The binder, an antibody Fv, covered one helical face of a helix-turn-helix transcriptional regulator from Enterococcus, along with the loop and short helix that follow it. The surface had a hydrophobic middle bordered by charged side chains. All structures and outcomes here were predicted by computation, and none was tested experimentally.

Target sequence: MNSLKKARIEKGLSQKEAAKGIGISYSLLVKLENGLRGASDKNKVKIALFYDSTVQDIFFENSITNGEGVAR

Starting binder: VH: EVQLVESGGGLVQPGGSLRLSCAASGFTSSYLLMHWVRQAPGKGLEWVAYIFDWVNVTSYADSVKGRFTISADTSKNTAYLQMNSLRAEDTAVYYCARRDQYFYSFRSFTNSFYFDYWGQGTLVTVSS VL: DIQMTQSPSSLSASVGDRVTITCRASQSISNRLAWYQQKPGKAPKLLIYSASTLHSGVPSRFSGSRSGTDFTLTISSLQPEDFATYYCQQSRSKPWTFGQGTKVEIK

The two are predicted to dock like this:
Amino acid sequence: MNSLKKARIEKGLSQKEAAKGIGISYSLLVKLENGLRGASDKNKVKIALFYDSTVQDIFFENSITNGEGVAR
Amino acid sequence: EVQLVESGGGLVQPGGSLRLSCAASGFTSSYLLMHWVRQAPGKGLEWVAYIFDWVNVTSYADSVKGRFTISADTSKNTAYLQMNSLRAEDTAVYYCARRDQYFYSFRSFTNSFYFDYWGQGTLVTVSS
Amino acid sequence: DIQMTQSPSSLSASVGDRVTITCRASQSISNRLAWYQQKPGKAPKLLIYSASTLHSGVPSRFSGSRSGTDFTLTISSLQPEDFATYYCQQSRSKPWTFGQGTKVEIK
């Protein structure tokens, strides 16, 4: 389960509910969760904001840049 | 240097409307990310709303949803809070506030909002 | 919503005293907690973010710590300019909630 889908399931939302909350189309969210399409930079930020998360944690989990990209 | 200046506060009757402005200067970022935080007289702080104009995202506290609208004019580096259907419990000093965020890459964008810049506040009094 | 329970509501202290203020989150917020100082008629001023990181220009007598969901602001030796009200704020998730405040008064 990729980090985008995991974030939605942890929030207890359907794909339709999440897409509405994020402000993207249902079709786009389905494609993003299934790895059929990449998200634009703006959509990555919108998704991260909706889930109270980071672009790194949602879209780039397991990247080697972890120590460089985290500001907490 | 870095400055946030609120304006537009005043006395208004219940059910009335006011529009607050927050003019920002001295920030180096090309986007406007601004929060409103209010404080009722003698009381604590309550987050109200924010806008991030680069991605067209807004969010509101439940206490103001449907009554308040936050917006931005990026060319003027100014955020606005349109307050409708005002109630006595909306009486407060309204601060605009923000975090000045820099990141080396898009991936490191943090969604942890604490406020290192605050305006002086503008008083809104809702009273008959 | 994440509730922030701050204690005490007020305290009296003398210059030179060690002062501690605590904040408890109703659920895990990781290290996503900030502390503010506010003087009458003024906007809040950021002291500490990420639970323990001093904001630029804040004197080293201020420190913060975390144990689970319990957070502590410590002033190691109270100065005259430290008489103010202190607020914690969780910065983990919307809505960003504040504690009710702790007023530090001169004894």

Numbering is sequential along each chain. Binder residues are marked VH or VL, and unmarked residues belong to the target. Each mutant was made from the current lead, initially the starting binder, and compared with it.

The first mutant combined VL Ser50→Arg, at a CDR-L2 position off the interface, with VL Ser93→Gly in CDR-L3, where the serine rested against Asp52. The pair probably left the binder holding the target about as tightly, and was not kept. The arginine found no stable partner and the glycine only grazed Asp52, suggesting that the serine's contact was worth little.

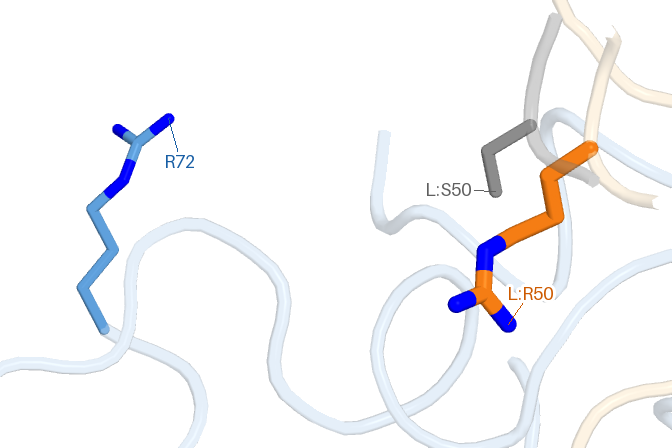
VL Ser50→Arg near target Arg72, with the old side chain gray, the new one orange and target residues blue. The close-ups each come from a single predicted structure, whose polar contacts are dashed; the description keeps to bonds found in a majority of the models.

VH Arg107→Leu came with VL Lys94→Pro. The arginine, in CDR-H3, lay against Phe60 and shared a backbone hydrogen bond with Gln56; the lysine hydrogen-bonded to the Leu49 backbone and held Asp52 by a salt bridge and a backbone hydrogen bond. With both substitutions in place, predicted affinity was lower. The binder shifted, leucine retained only Phe60, and proline merely brushed Asp52. Polar anchors were lost on both chains, and either loss could have been responsible.

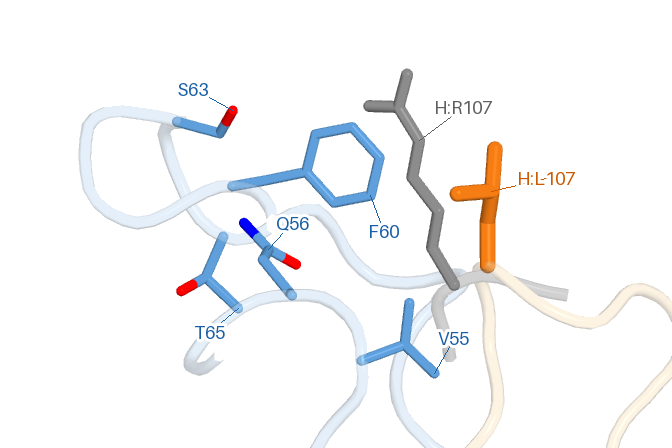
VH Arg107→Leu beside target Val55, Gln56 and Phe60.

VH Arg107→Leu was then paired with VH Tyr50→His, replacing a CDR-H2 tyrosine in slight contact with Leu49. Computed affinity, relative to the current lead, decreased sharply. The binder again moved, leucine kept only Phe60, and histidine did not reach the target. The steeper fall hinted that the tyrosine mattered more than its light contact implied, though it was not changed alone.

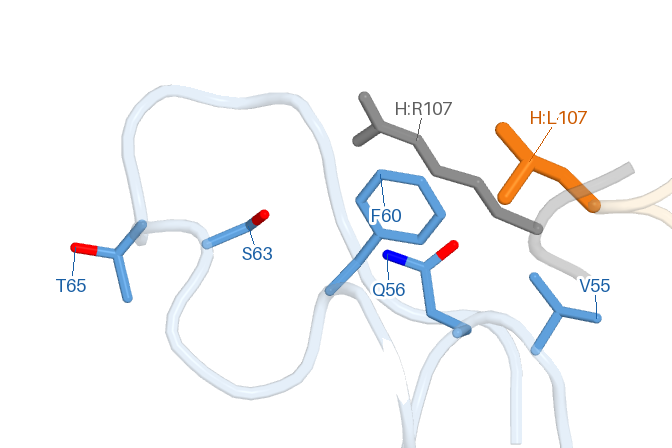
VH Arg107→Leu from this mutant, near target Gln56 and Phe60.

VH Phe52→Asn replaced a CDR-H2 ring lying across Val45 and Leu49, while VL Arg32→Asp changed a CDR-L1 residue with no lasting contact. This probably left the binder gripping far less tightly. No reliable complex emerged. A small polar amide would cover those hydrophobic residues poorly, although the charge reversal may also have contributed.

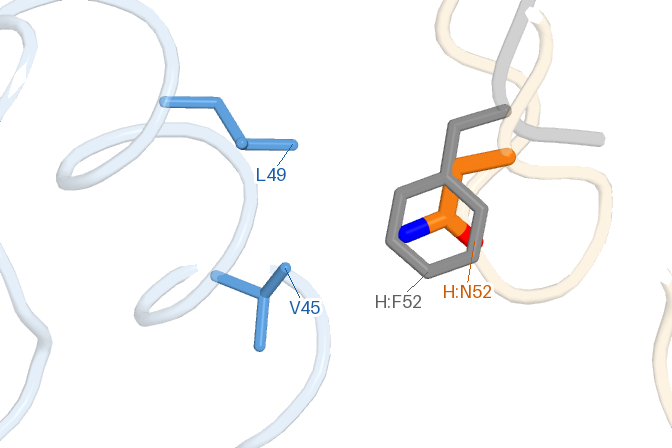
VH Phe52→Asn beside target Val45 and Leu49.

VH Val55→Trp and VL Ser50→Trp came next. The CDR-H2 valine nestled among Lys42, Val45 and Lys46, whereas the serine had no partner. Once both tryptophans were present, expected affinity was much lower. The binder could not be placed with confidence, plausibly because an indole was too large for the valine's niche, though the VL substitution could not be excluded.

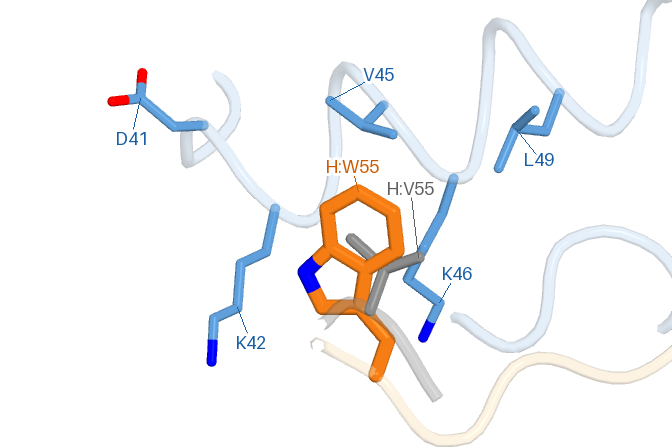
VH Val55→Trp, laid onto the earlier design's pose, near target Lys42, Val45 and Lys46.

VH Tyr50→Lys and VL Lys94→Ile changed the tyrosine bordering Leu49 and the lysine bonded to Leu49 and Asp52. Modelled affinity fell steeply, with no dependable binding geometry. Putting a charge beside a leucine and removing one from beside an aspartate could each have hurt.

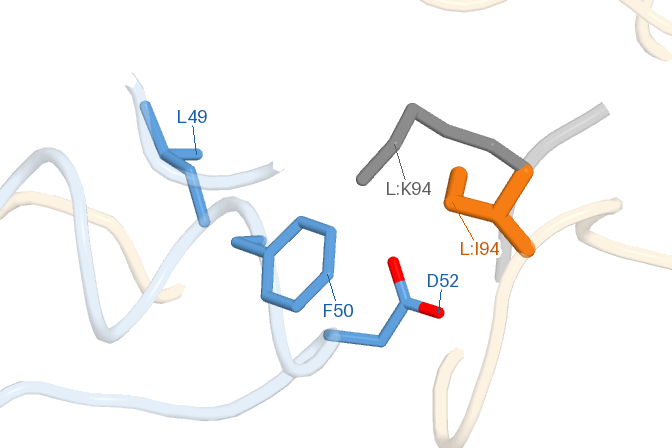
VL Lys94→Ile near target Leu49, Phe50 and Asp52.

VH Phe106→Val shortened a CDR-H3 side chain touching Asp41, Lys44, Val45 and Val55, and VL Thr53→Ser altered a CDR-L2 residue away from the target. The pair probably made the binder hold more tightly, and this mutant became the current lead. The valine met Asp41 and Val45, and the serine stayed out of contact. A compact side chain may have let the loop settle better, but the reduced contact did not itself explain the gain, and neither substitution was isolated.

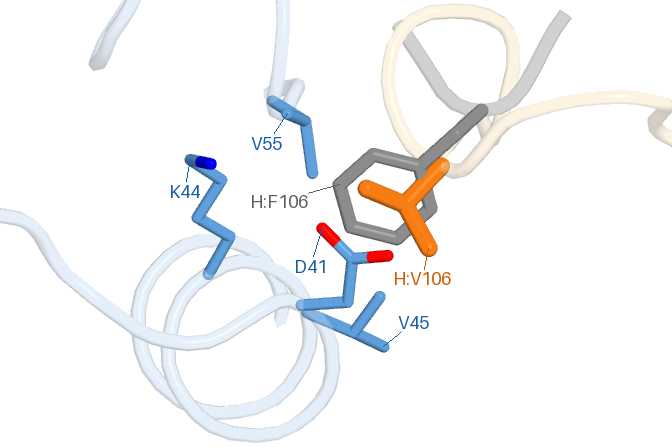
VH Phe106→Val among target Asp41, Lys44, Val45 and Val55.

VH Arg107→Trp replaced the arginine, which now hydrogen-bonded to Gln56 and leaned on Phe60. With tryptophan there, predicted affinity was essentially unchanged, and the current lead stood. The indole spread over Lys44, Val55, Gln56, Phe59 and Phe60. Its wider coverage may have offset the lost hydrogen bond, which the smaller leucine had not appeared to do.

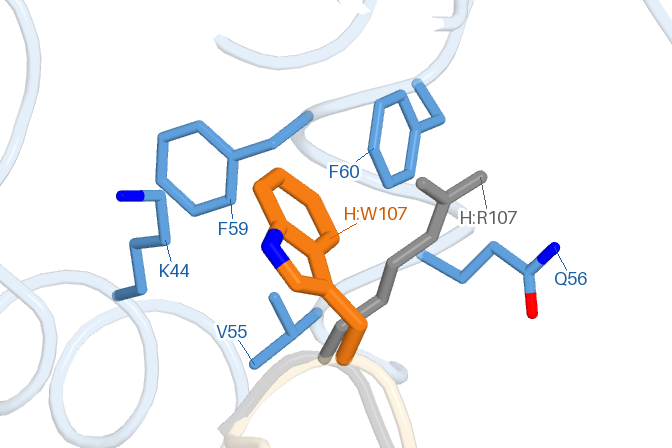
VH Arg107→Trp, with the old binder laid onto the new pose, near target Gln56, Phe59 and Phe60.

VL Tyr49→Trp changed a framework residue outside the interface. Computed affinity was roughly maintained, and the substitution was not adopted. The tryptophan also failed to engage the target, so its extra surface presumably went unused.

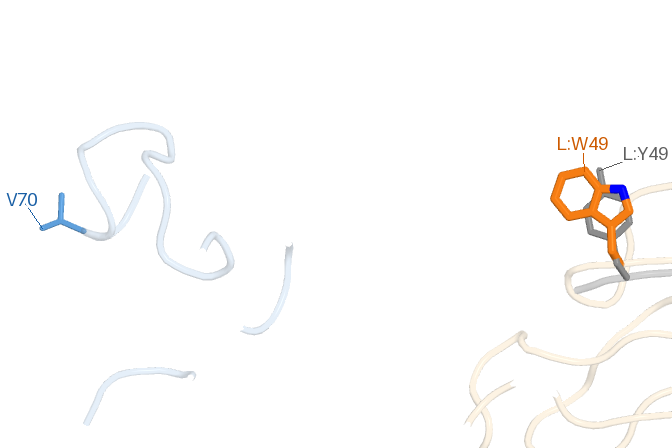
VL Tyr49→Trp near target Val70.

VH Val55→Phe returned to the niche formed by Lys42, Val45 and Lys46. It probably left the binder attached far less tightly. The ring touched the same residues, but VH Phe52 lost Val45, and VH Trp54 lost its packing against Asp41 and Lys42. The added bulk seemed to lever its neighbours off the helix.

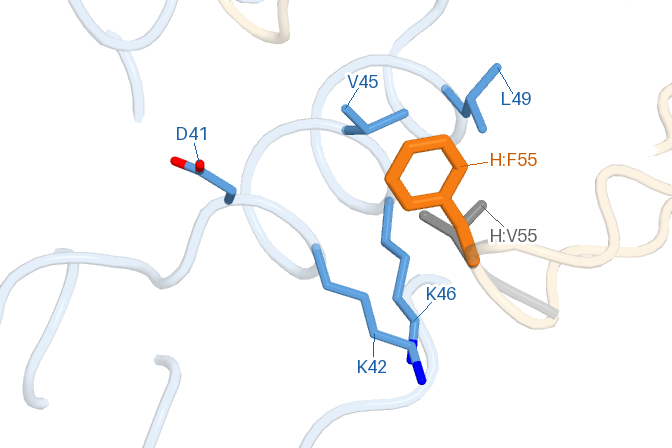
VH Val55→Phe against target Lys42, Val45 and Lys46.

VH Asn111→Lys was combined with VL Arg92→Tyr. The CDR-H3 asparagine hydrogen-bonded to the backbone of Ala48 and Leu49 and touched Leu49 and Asp52; the CDR-L3 arginine bonded to the Asp52 backbone. Once both were replaced, expected affinity was lower. Lysine moved to Asp52 and Ser53, bonding to the Asp52 backbone, while tyrosine made no lasting contact. A long, flexible side chain may have suited this turn poorly, but the two effects could not be separated.

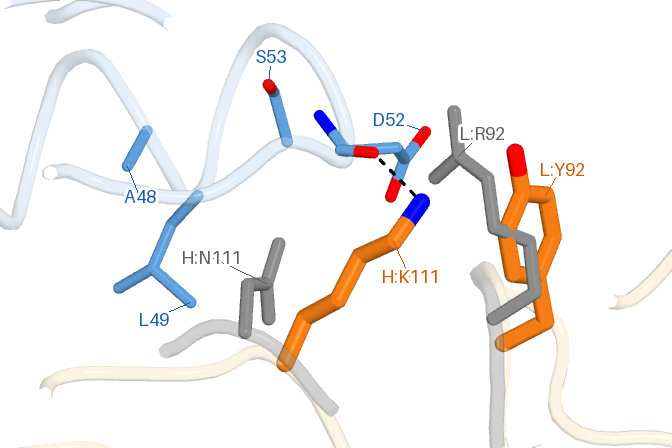
VH Asn111→Lys and VL Arg92→Tyr around target Ala48, Leu49, Asp52 and Ser53.

VH Val55→Ile added a single carbon to the side chain between Lys42, Val45 and Lys46. Modelled affinity decreased. Isoleucine kept those partners, but VH Val57 came away from Leu49. Together with the larger losses in the phenylalanine and tryptophan mutants, this suggested that valine already filled the space.

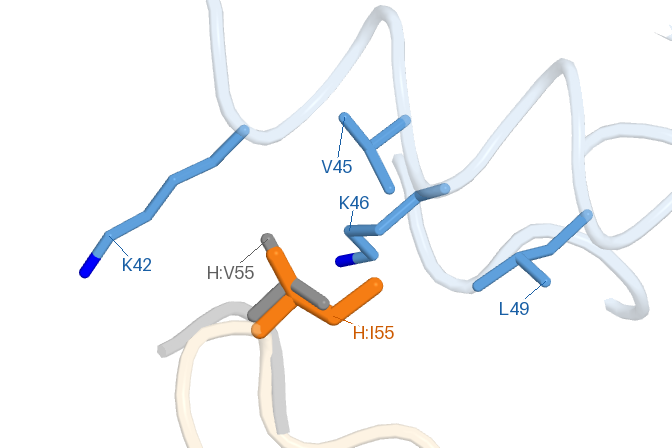
VH Val55→Ile near target Lys42, Val45, Lys46 and Leu49.

VH Trp54→Asp replaced the CDR-H2 indole covering Asp41, Lys42 and Val45. The binder probably held less tightly as a result. Aspartate formed a salt bridge with Lys42 and VH Tyr104 reached Val45, but VH Arg107 lost Gln56 and Phe60. An exposed ion pair was apparently a poor exchange for broad aromatic contact.

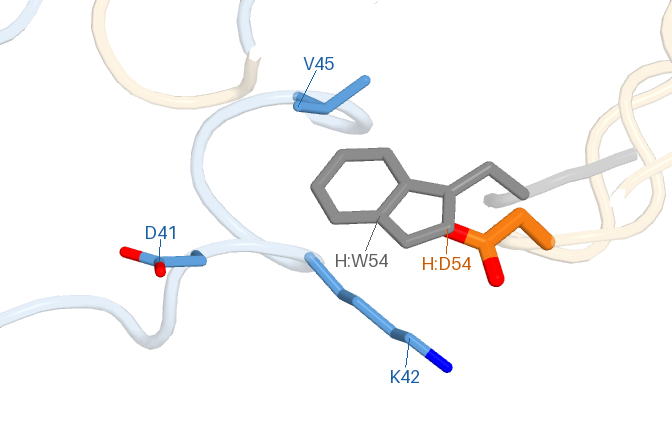
VH Trp54→Asp beside target Asp41, Lys42 and Val45.

VL Arg32→Lys and VL Arg92→Ser changed one arginine skimming Thr54 and another bonded to the Asp52 backbone. With both in the sequence, predicted affinity stayed about level, and the current lead was retained. The binder shifted, lysine made no stable contact, and serine only grazed Asp52. The VL Arg92 hydrogen bond therefore looked dispensable.

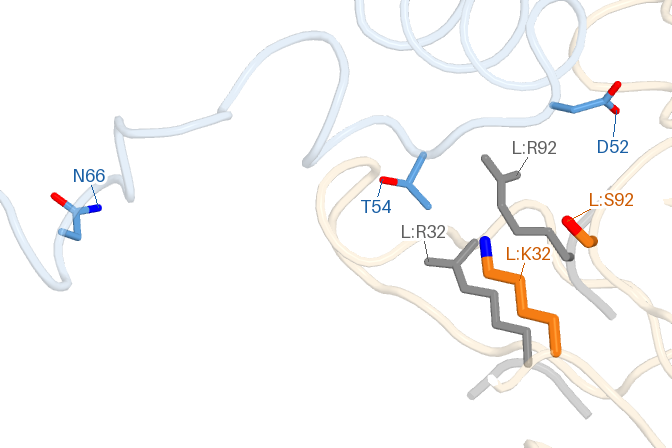
VL Arg92→Ser and VL Arg32→Lys near target Asp52, Thr54 and Asn66.

VH Thr110→Asp and VH Ser112→Asn both lay in CDR-H3, where the threonine lightly met Thr54 and the serine had no partner. Computed affinity increased, making this mutant the current lead. Aspartate only brushed Ser53 and Thr54, and asparagine stayed clear of the target. These contacts did not explain the gain; a more favorable loop shape was one possibility.

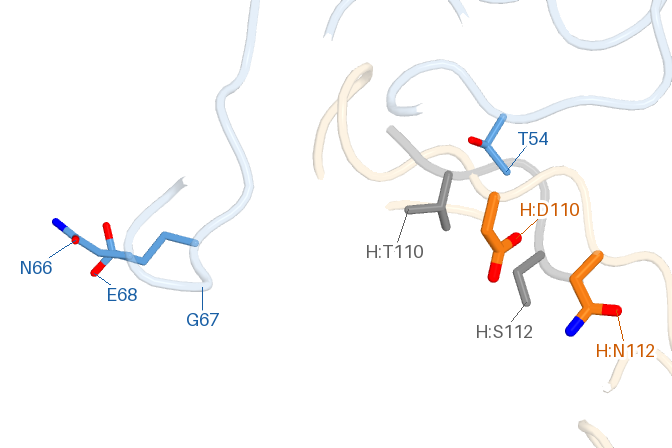
VH Thr110→Asp and VH Ser112→Asn near target Thr54, Asn66 and Glu68.

VH Trp54→Lys and VL Ser93→Lys replaced the indole over Asp41, Lys42 and Val45 and the serine against Asp52. They probably left the binder holding far less tightly. Neither lysine engaged the target, and the binder shifted: VH Asp110 gained Thr54 and Val55, but VH Val55 lost Val45, and hydrogen bonds to Gln56 and Ser53 broke. Losing the indole was again a likely cause, perhaps compounded by repulsion from Lys42 or by the VL substitution.

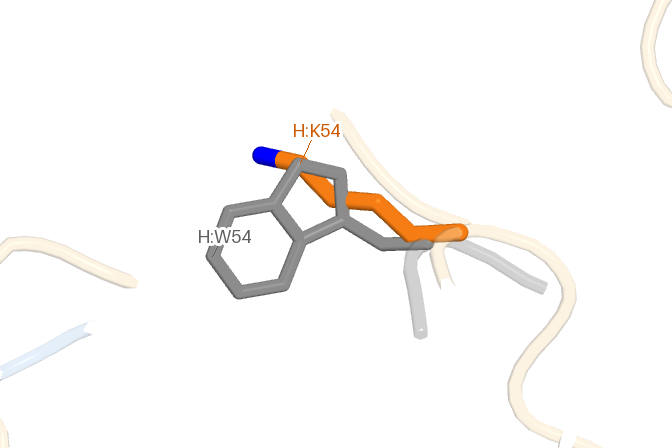
VH Trp54→Lys, with the old binder laid onto the new pose and no target residue close enough to draw.

VH Arg107→Leu was joined by VH Phe109→Tyr. The arginine engaged Gln56 and Phe60, while the phenylalanine sat among Val45, Ala48, Leu49 and Val55, sharing a backbone hydrogen bond with Val55. Once both were changed, expected affinity was lower. Leucine kept only Phe60, and tyrosine only Val45 and Leu49. A hydroxyl may have been unwelcome in this hydrophobic patch, but every mutant carrying the leucine had fared worse.

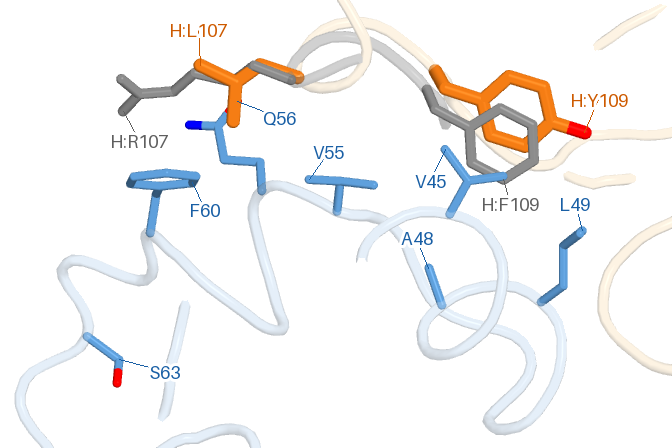
VH Phe109→Tyr and VH Arg107→Leu near target Val45, Leu49, Val55, Gln56 and Phe60.

VH Asn111→Pro replaced an asparagine that now touched Leu49 and hydrogen-bonded to the backbone of Ala48 and Ser53. Modelled affinity increased, and the mutant became the current lead. Proline rested against Asp52 and Ser53. VH Phe52 lost Leu49, but VH Arg107 regained its backbone bond with Gln56, VH Asp110 settled against Thr54, and VL Lys94 bonded to the Phe50 backbone. Unlike the flexible lysine, proline may have stiffened CDR-H3 in a shape that suited its neighbours.

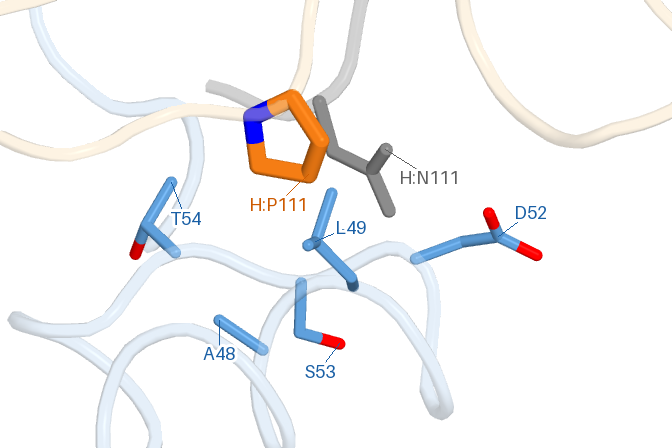
VH Asn111→Pro near target Ala48, Leu49, Asp52, Ser53 and Thr54.

That mutant was the best overall, carrying VH Phe106→Val, VH Thr110→Asp, VH Asn111→Pro, VH Ser112→Asn and VL Thr53→Ser. Its interface was confidently modelled, and its predicted binding was far better than that of the starting binder.

Final binder: VH: EVQLVESGGGLVQPGGSLRLSCAASGFTSSYLLMHWVRQAPGKGLEWVAYIFDWVNVTSYADSVKGRFTISADTSKNTAYLQMNSLRAEDTAVYYCARRDQYFYSVRSFDPNFYFDYWGQGTLVTVSS VL: DIQMTQSPSSLSASVGDRVTITCRASQSISNRLAWYQQKPGKAPKLLIYSASSLHSGVPSRFSGSRSGTDFTLTISSLQPEDFATYYCQQSRSKPWTFGQGTKVEIK

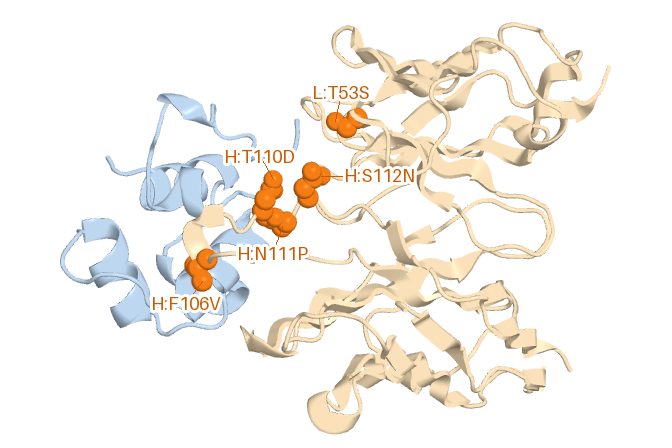
The whole final complex, with the target pale blue, the binder pale orange and side chains that differ from the start as orange spheres.

The predictions favored hydrophobic cover for Val45, Ala48, Leu49 and Val55, supplied by VH Phe52 and VH Phe109, with VH Tyr50, VH Val57 and VH Phe113 around Leu49. Near Asp41, Lys42 and Lys46 they favored the broad ring of VH Trp54, a side chain no larger than valine at VH 55 and, less certainly, a compact one at VH 106. Gln56 and Phe60 suited arginine or tryptophan at VH 107, while the Asp52 to Thr54 loop suited proline at VH 111 and, apparently, the salt bridge and hydrogen bonds of VL Lys94.

The predictions disfavored extra bulk at VH 55 and charge at VH 54. On evidence from paired substitutions only, they also argued against leucine at VH 107, tyrosine at VH 109, lysine at VH 111, and replacing VH Tyr50, VH Phe52 or VL Lys94. VL 49, VL 92 and VL 93 each tolerated a substitution, but with no predicted gain.